The target is a thioredoxin domain-containing protein from Amphimedon queenslandica: MDLESEEMLKEVLKEQKSRLLVLHFWTTWSEPSRHINEALTDLSQTYSQHRFIKIEAEEQSQVSLKYSVTAVPTVVFVKGRVMRAMSIGGGS

The starting design is a 67-residue minibinder: QFFEETEEEIIDDDGELIEIERLTYPPFRLDDSEDAEAANRQYNPEYVDAMIEAARKILEESEKENQ

The binder's second strand and the following loop pair with the target backbone between Thr70 and Val82. Its first helix sits by target Trp29, and its second lies across target Ile36, Leu43, Tyr47 and Phe77. Every structure and binding effect described here is computed, not measured. Each mutant is built on the best design so far, the incumbent, and compared with it.

## Mutant 1

Leu17Phe + Asn66Leu leaves predicted binding unchanged. On the second strand, Phe17 keeps the backbone hydrogen bond to target Val82 but loses leucine's packing against target Val82 and Arg84, which suggests that packing is dispensable. Binder position 66 stays peripheral.

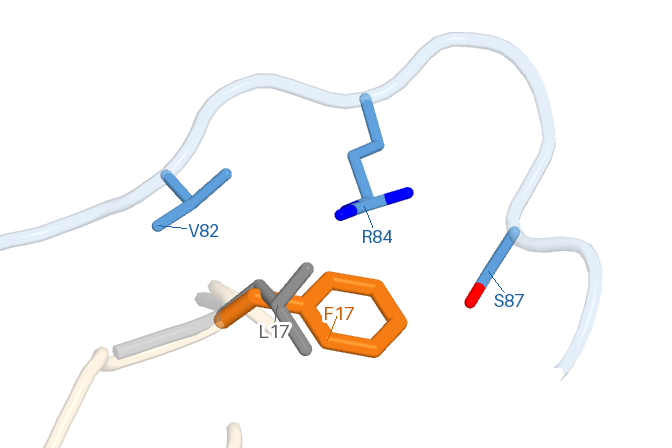
Leu17Phe, with the old side chain gray, the new one orange and target Val82, Arg84 and Ser87 blue. These views use one predicted model apiece and draw its polar contacts as dashes; a bond that most other predictions lack is treated as absent in the text.

## Mutant 2

Leu17Gly + Asp49Asn is predicted to weaken binding. Gly17 loses even the backbone bond to target Val82, Asn49 drops the second helix's hydrogen bond to target His35, and the binder shifts. Flexible glycine may fray the strand, though either swap could be responsible.

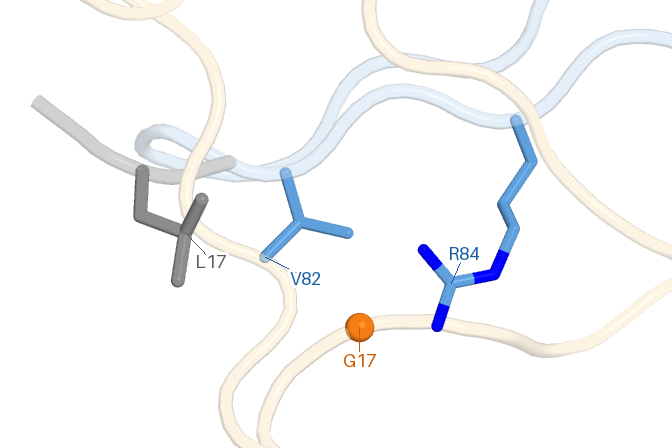
Leu17Gly near target Val82 and Arg84, with the old binder laid onto the new pose.

## Mutant 3

With Glu19Gln + Arg22Trp, predicted affinity is lower. Gln19 no longer pairs with target Lys79 and Gly80, and Trp22 lacks arginine's hydrogen bond to the target Tyr67 backbone. The binder moves, perhaps because the bulky indole disturbs the strand pairing.

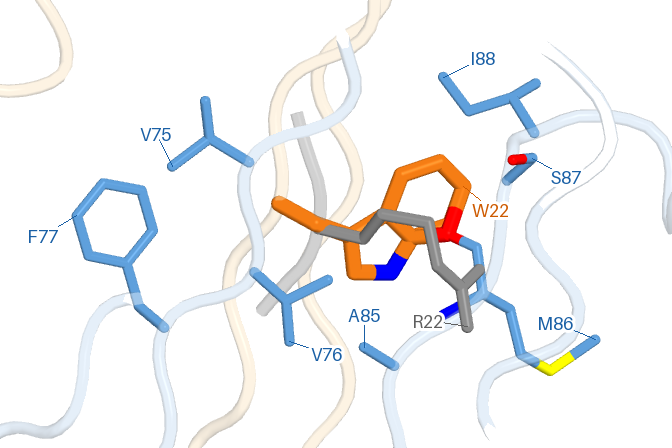
Arg22Trp with target residues including Val76, Phe77 and Ala85.

## Mutant 4

Leu17Pro + Arg22Gln + Leu30Met + Glu60Arg ranks lower. Met30 preserves leucine's loop contacts, Gln22 still bonds to target Tyr67, and Arg60 stays marginal. Pro17 is the likeliest cause: proline has no backbone NH, and the pairing with target Val82 disappears.

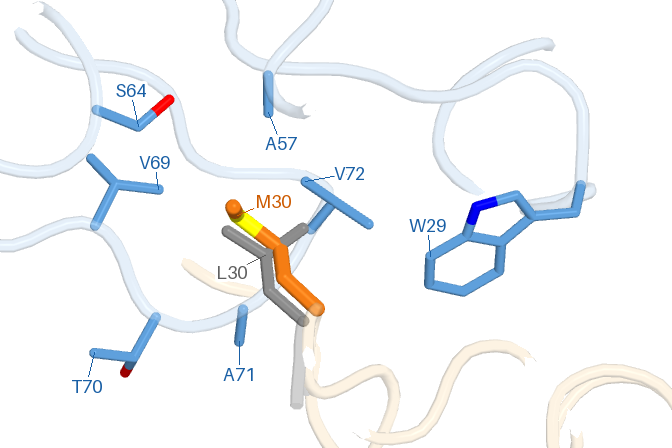
Leu30Met among target Trp29, Ala57 and Val69 through Val72.

## Mutant 5

Glu21Met + Tyr25Trp ranks about level with the incumbent. Met21 gives up the salt bridge to target Lys79 but keeps its backbone bond to target Phe77. In the loop, Trp25 rests on target Pro32 and Pro73 as tyrosine does, so a larger ring seems to fit.

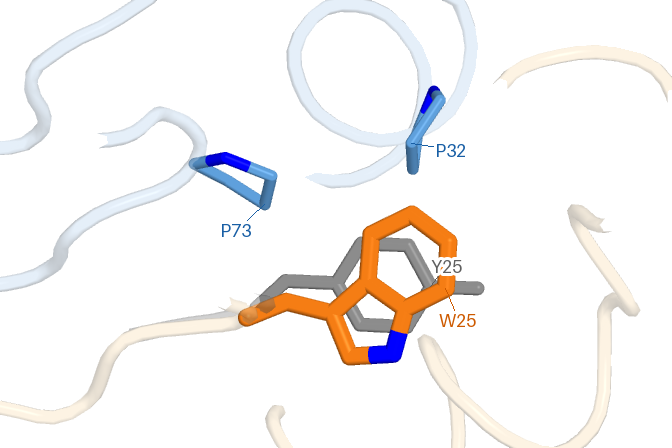
Tyr25Trp beside target Pro32 and Pro73.

## Mutant 6

Ile18Val + Ser33Lys improves predicted binding and becomes the incumbent. Val18 settles against target Gly80, which isoleucine only grazes. On the first helix, Lys33 keeps contact with target Trp29 and reaches target Glu58 for a salt bridge. Closer strand packing, the charge pair or both may help.

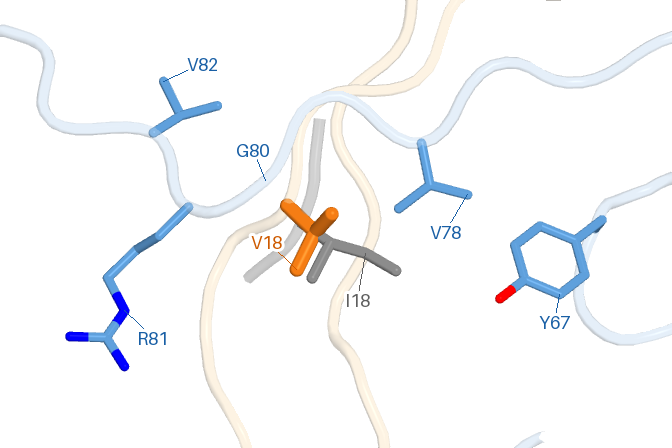
Ile18Val with target Tyr67, Val78 and Gly80 through Val82.

## Mutant 7

Asp13Glu + Phe28Val + Arg29Asn + Glu63Gln is a poorer predicted binder. Glu13 loses the salt bridge to target Lys66 and approaches the like-charged target Glu6. Val28 loses the ring's packing and the backbone bond to target Val72. Either loss could matter, while Asn29 remains marginal and Gln63 still bonds to target Gln49.

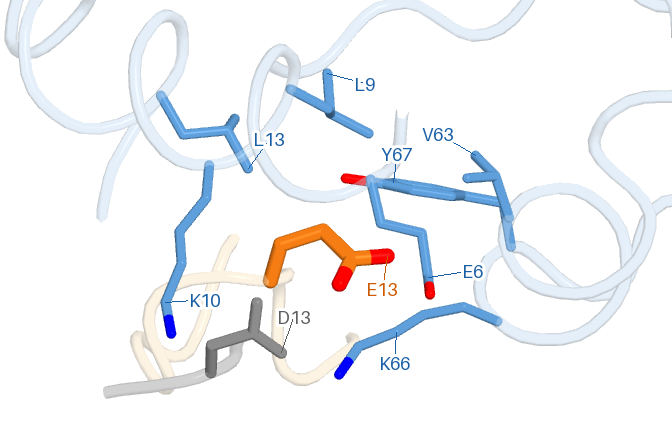
Asp13Glu with target residues including Glu6, Lys10 and Lys66.

## Mutant 8

Leu59Ala + Ser62Ala has no clear effect on predicted affinity. On the second helix, Ala59 gives up packing with target Leu43, Phe52 and Phe77, but gains a backbone hydrogen bond to target His50, which may compensate. Ala62 meets target Leu20 as serine does.

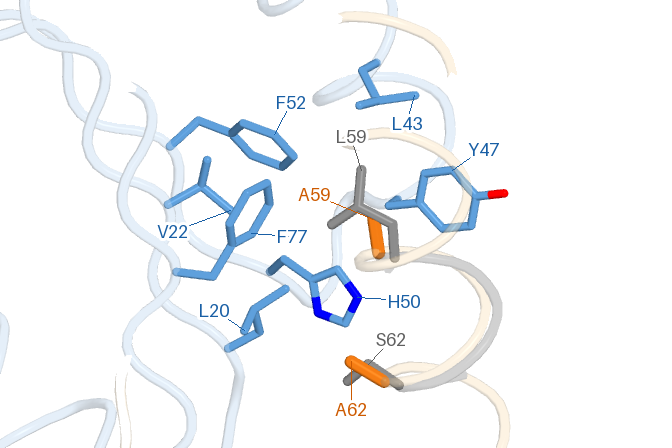
Leu59Ala + Ser62Ala near target Leu20, Leu43, Tyr47, His50, Phe52 and Phe77.

## Mutant 9

Tyr25Phe + Asp32Gln + Tyr47Asp + Leu59Ala ranks higher, and all four swaps carry forward. Phe25 retains the contacts with target Pro32 and Pro73, Ala59 repeats its previous trade, and binder positions 32 and 47 make no lasting target contact. The contacts do not explain this gain.

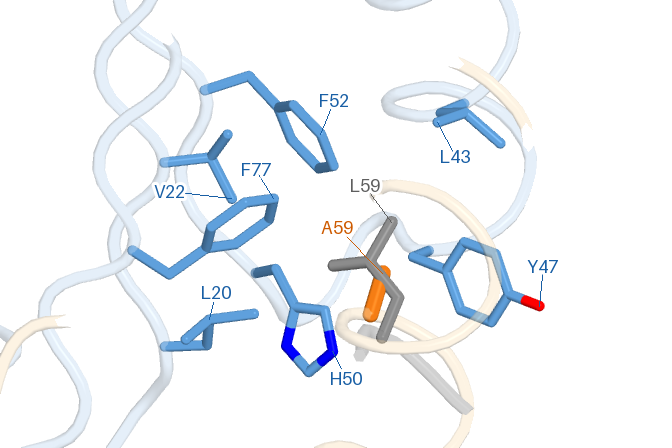
Leu59Ala near target Leu43, Tyr47, His50, Phe52 and Phe77.

## Mutant 10

Glu8Leu + Leu30Ile sharply reduces predicted binding. Position 8, on the binder's first strand, hardly engages either way. Ile30 loses leucine's contacts with target Trp29, Ala57 and Val69, the binder shifts, and its Glu19 unpairs. Since methionine keeps the local contacts, branching next to the backbone may be the problem.

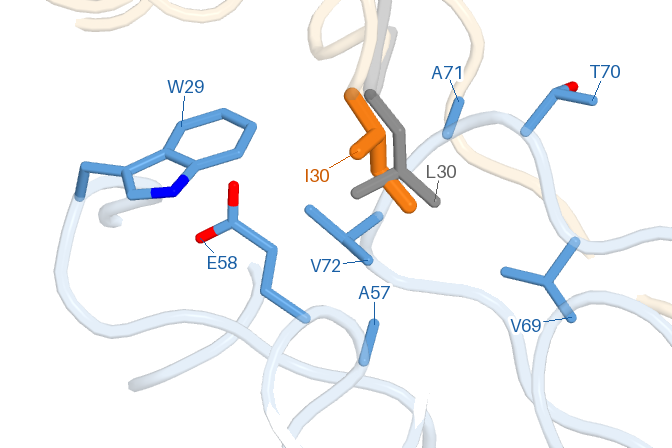
Leu30Ile among target Trp29, Ala57, Glu58 and Val69 through Val72.

## Mutant 11

After Glu21Asp + Ser62Ala, predicted binding is essentially unchanged. The shorter Asp21 still pairs with target Phe77 and forms the salt bridge to target Lys79, and Ala62 still touches target Leu20.

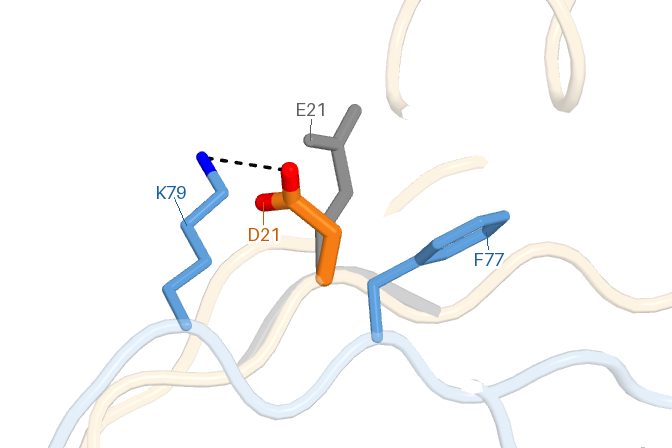
Glu21Asp beside target Phe77 and Lys79.

## Mutant 12

Ile20Trp + Glu60Leu ranks far lower. Ile20 lies mid-strand against target Tyr67, Val76 and Val78. Tryptophan leaves that tyrosine and reaches target Phe77 and Met83, while salt bridges to target Lys66 and Lys79 vanish. Leu60 keeps its contact with target Tyr47, so an oversized ring is the more plausible cause.

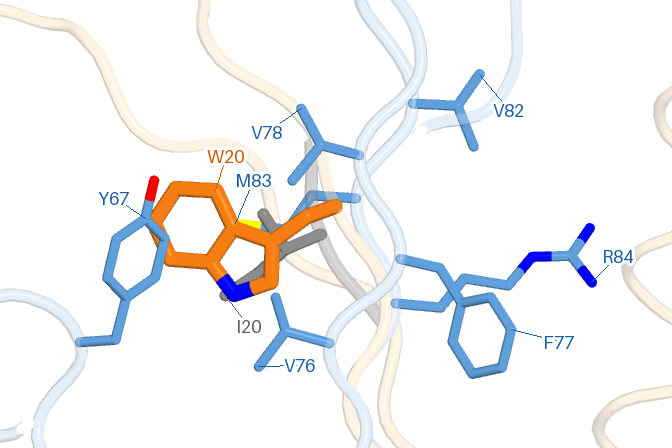
Ile20Trp with target Tyr67, Val76 through Val78, and Met83.

## Mutant 13

Glu19Pro + Phe25Met + Arg29Gln + Ala59Ile is a much poorer predicted binder. Pro19 loses the pairing with target Lys79 and Gly80, Met25 leaves target Pro32 and Pro73, and the binder repositions. Gln29 stays marginal, and Ile59 packs against target Leu20, Tyr47 and Phe52. Broken backbone pairing probably outweighs any added helix packing.

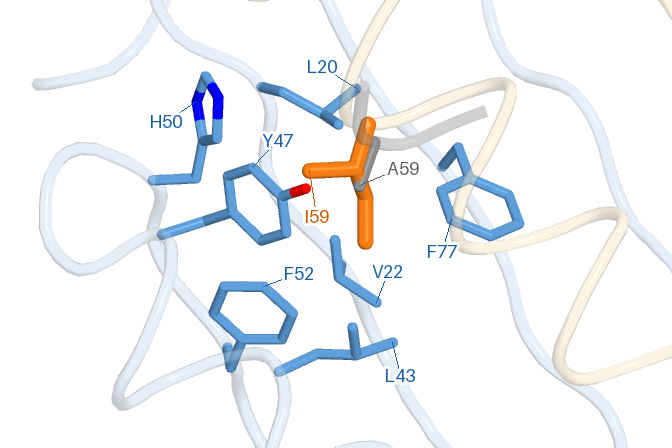
Ala59Ile with target residues including Leu20, Tyr47 and Phe52.

## Mutant 14

Glu7Lys + Glu19Pro + Glu21Asp + Glu63Leu lowers predicted affinity. The binder shifts, its residues 7, 19 and 21 disengage, and Leu63 cannot hydrogen-bond to target Gln49. Asp21 is tolerated in mutant 11, so suspicion again falls on proline in the strand.

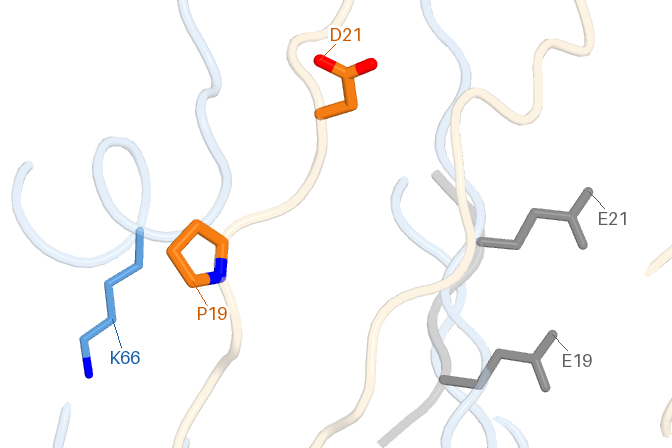
Glu19Pro + Glu21Asp with target Lys66, the old binder laid onto the new pose.

## Mutant 15

Phe28Val + Met51Phe is predicted to strengthen binding and takes over as incumbent. Val28 covers less surface than phenylalanine but, unlike in mutant 7, holds onto target Trp29 and the backbone of target Val72. On the second helix, Phe51 keeps target Ile36 and exchanges target Pro73 for Val75. Its ring may fill this hydrophobic patch better, though neither swap is tested alone.

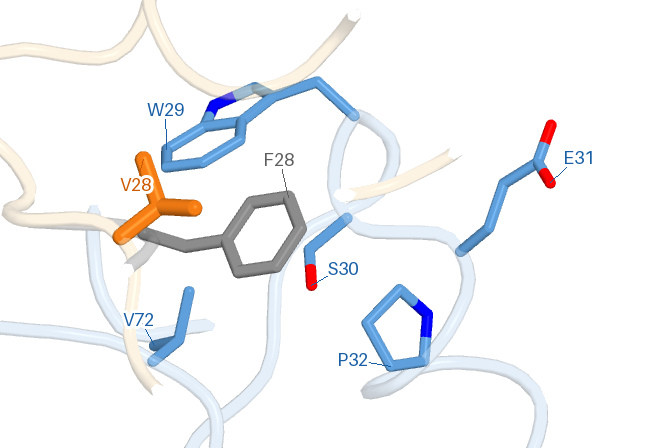
Phe28Val beside target Trp29 through Pro32 and Val72.

## Mutant 16

With Asp13Tyr + Glu19Leu, predicted binding is reduced. Leu19 preserves the strand pairing. Tyr13 gains packing and a hydrogen bond to target Glu6 but sacrifices the salt bridge to target Lys66. Glu13 loses it too, hinting that aspartate's length and charge both count.

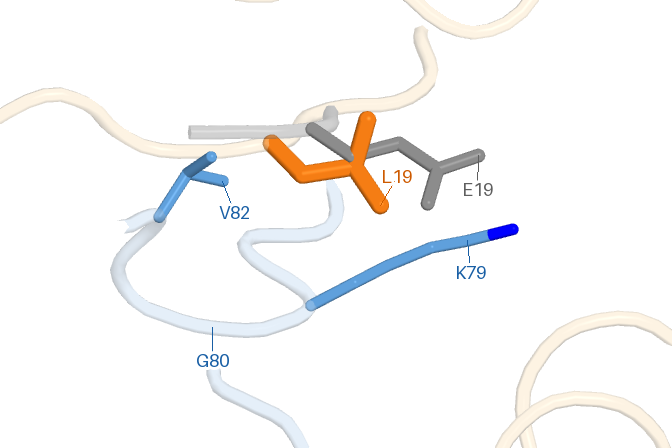
Glu19Leu near target Lys79, Gly80 and Val82.

## Mutant 17

Pro27Phe + Arg29Tyr ranks below the incumbent. Phe27 moves from target Ala71 to target Ser30 and Pro32, and Tyr29 lies against target Thr70 and Ala71. Meanwhile binder Phe25 loses target Pro32 and Ile36, so the new rings may displace useful loop packing.

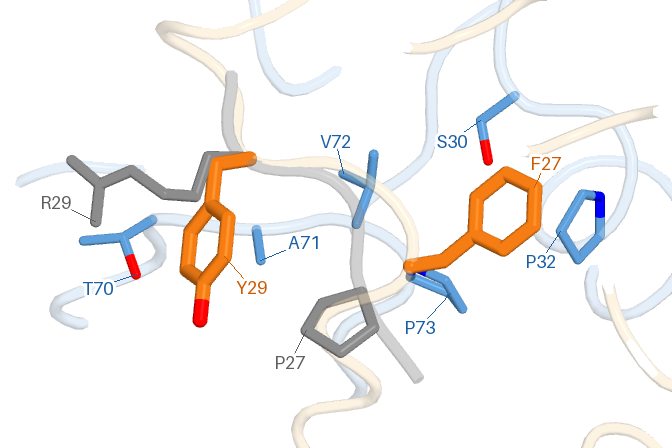
Pro27Phe + Arg29Tyr with target Ser30, Pro32 and Thr70 through Pro73.

## What the predictions favor

The best design is mutant 15, which ranks far above the start and carries Ile18Val + Tyr25Phe + Phe28Val + Asp32Gln + Ser33Lys + Tyr47Asp + Met51Phe + Leu59Ala.

Its sequence is: QFFEETEEEIIDDDGELVEIERLTFPPVRLDQKEDAEAANRQYNPEDVDAFIEAARKIAEESEKENQ

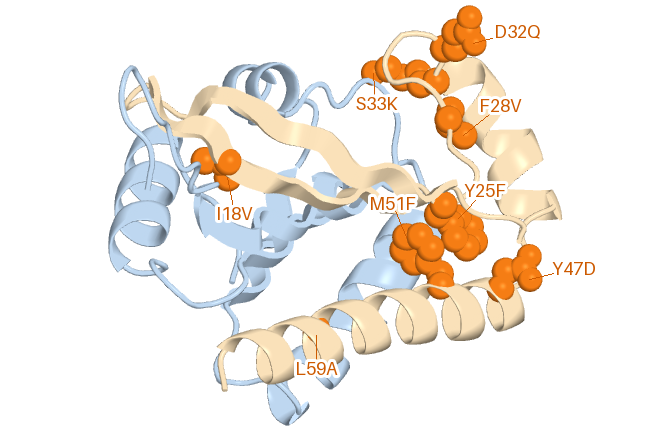
The final complex, with the target pale blue, the binder pale orange and side chains that differ from the start as orange spheres.

Above all, the predictions favor intact backbone pairing between binder residues 17 to 30 and the target stretch from Thr70 to Val82. On the binder, they prefer a compact hydrophobic side chain at 20, an aromatic ring at 25 against the target's prolines, leucine at 30, and aspartate at 13 facing target Lys66. Binder Val18, Lys33, Val28 and Phe51 accompany predicted gains, though only in pairs, while positions 21, 59 and 62 tolerate smaller side chains.

The binder swaps to avoid, all judged in combinations, are glycine or proline in the pairing strand, tryptophan at 20 or 22, isoleucine at 30, and extra rings at 27 and 29. Against this target, new contacts seldom appear to pay for disturbing that strand and loop.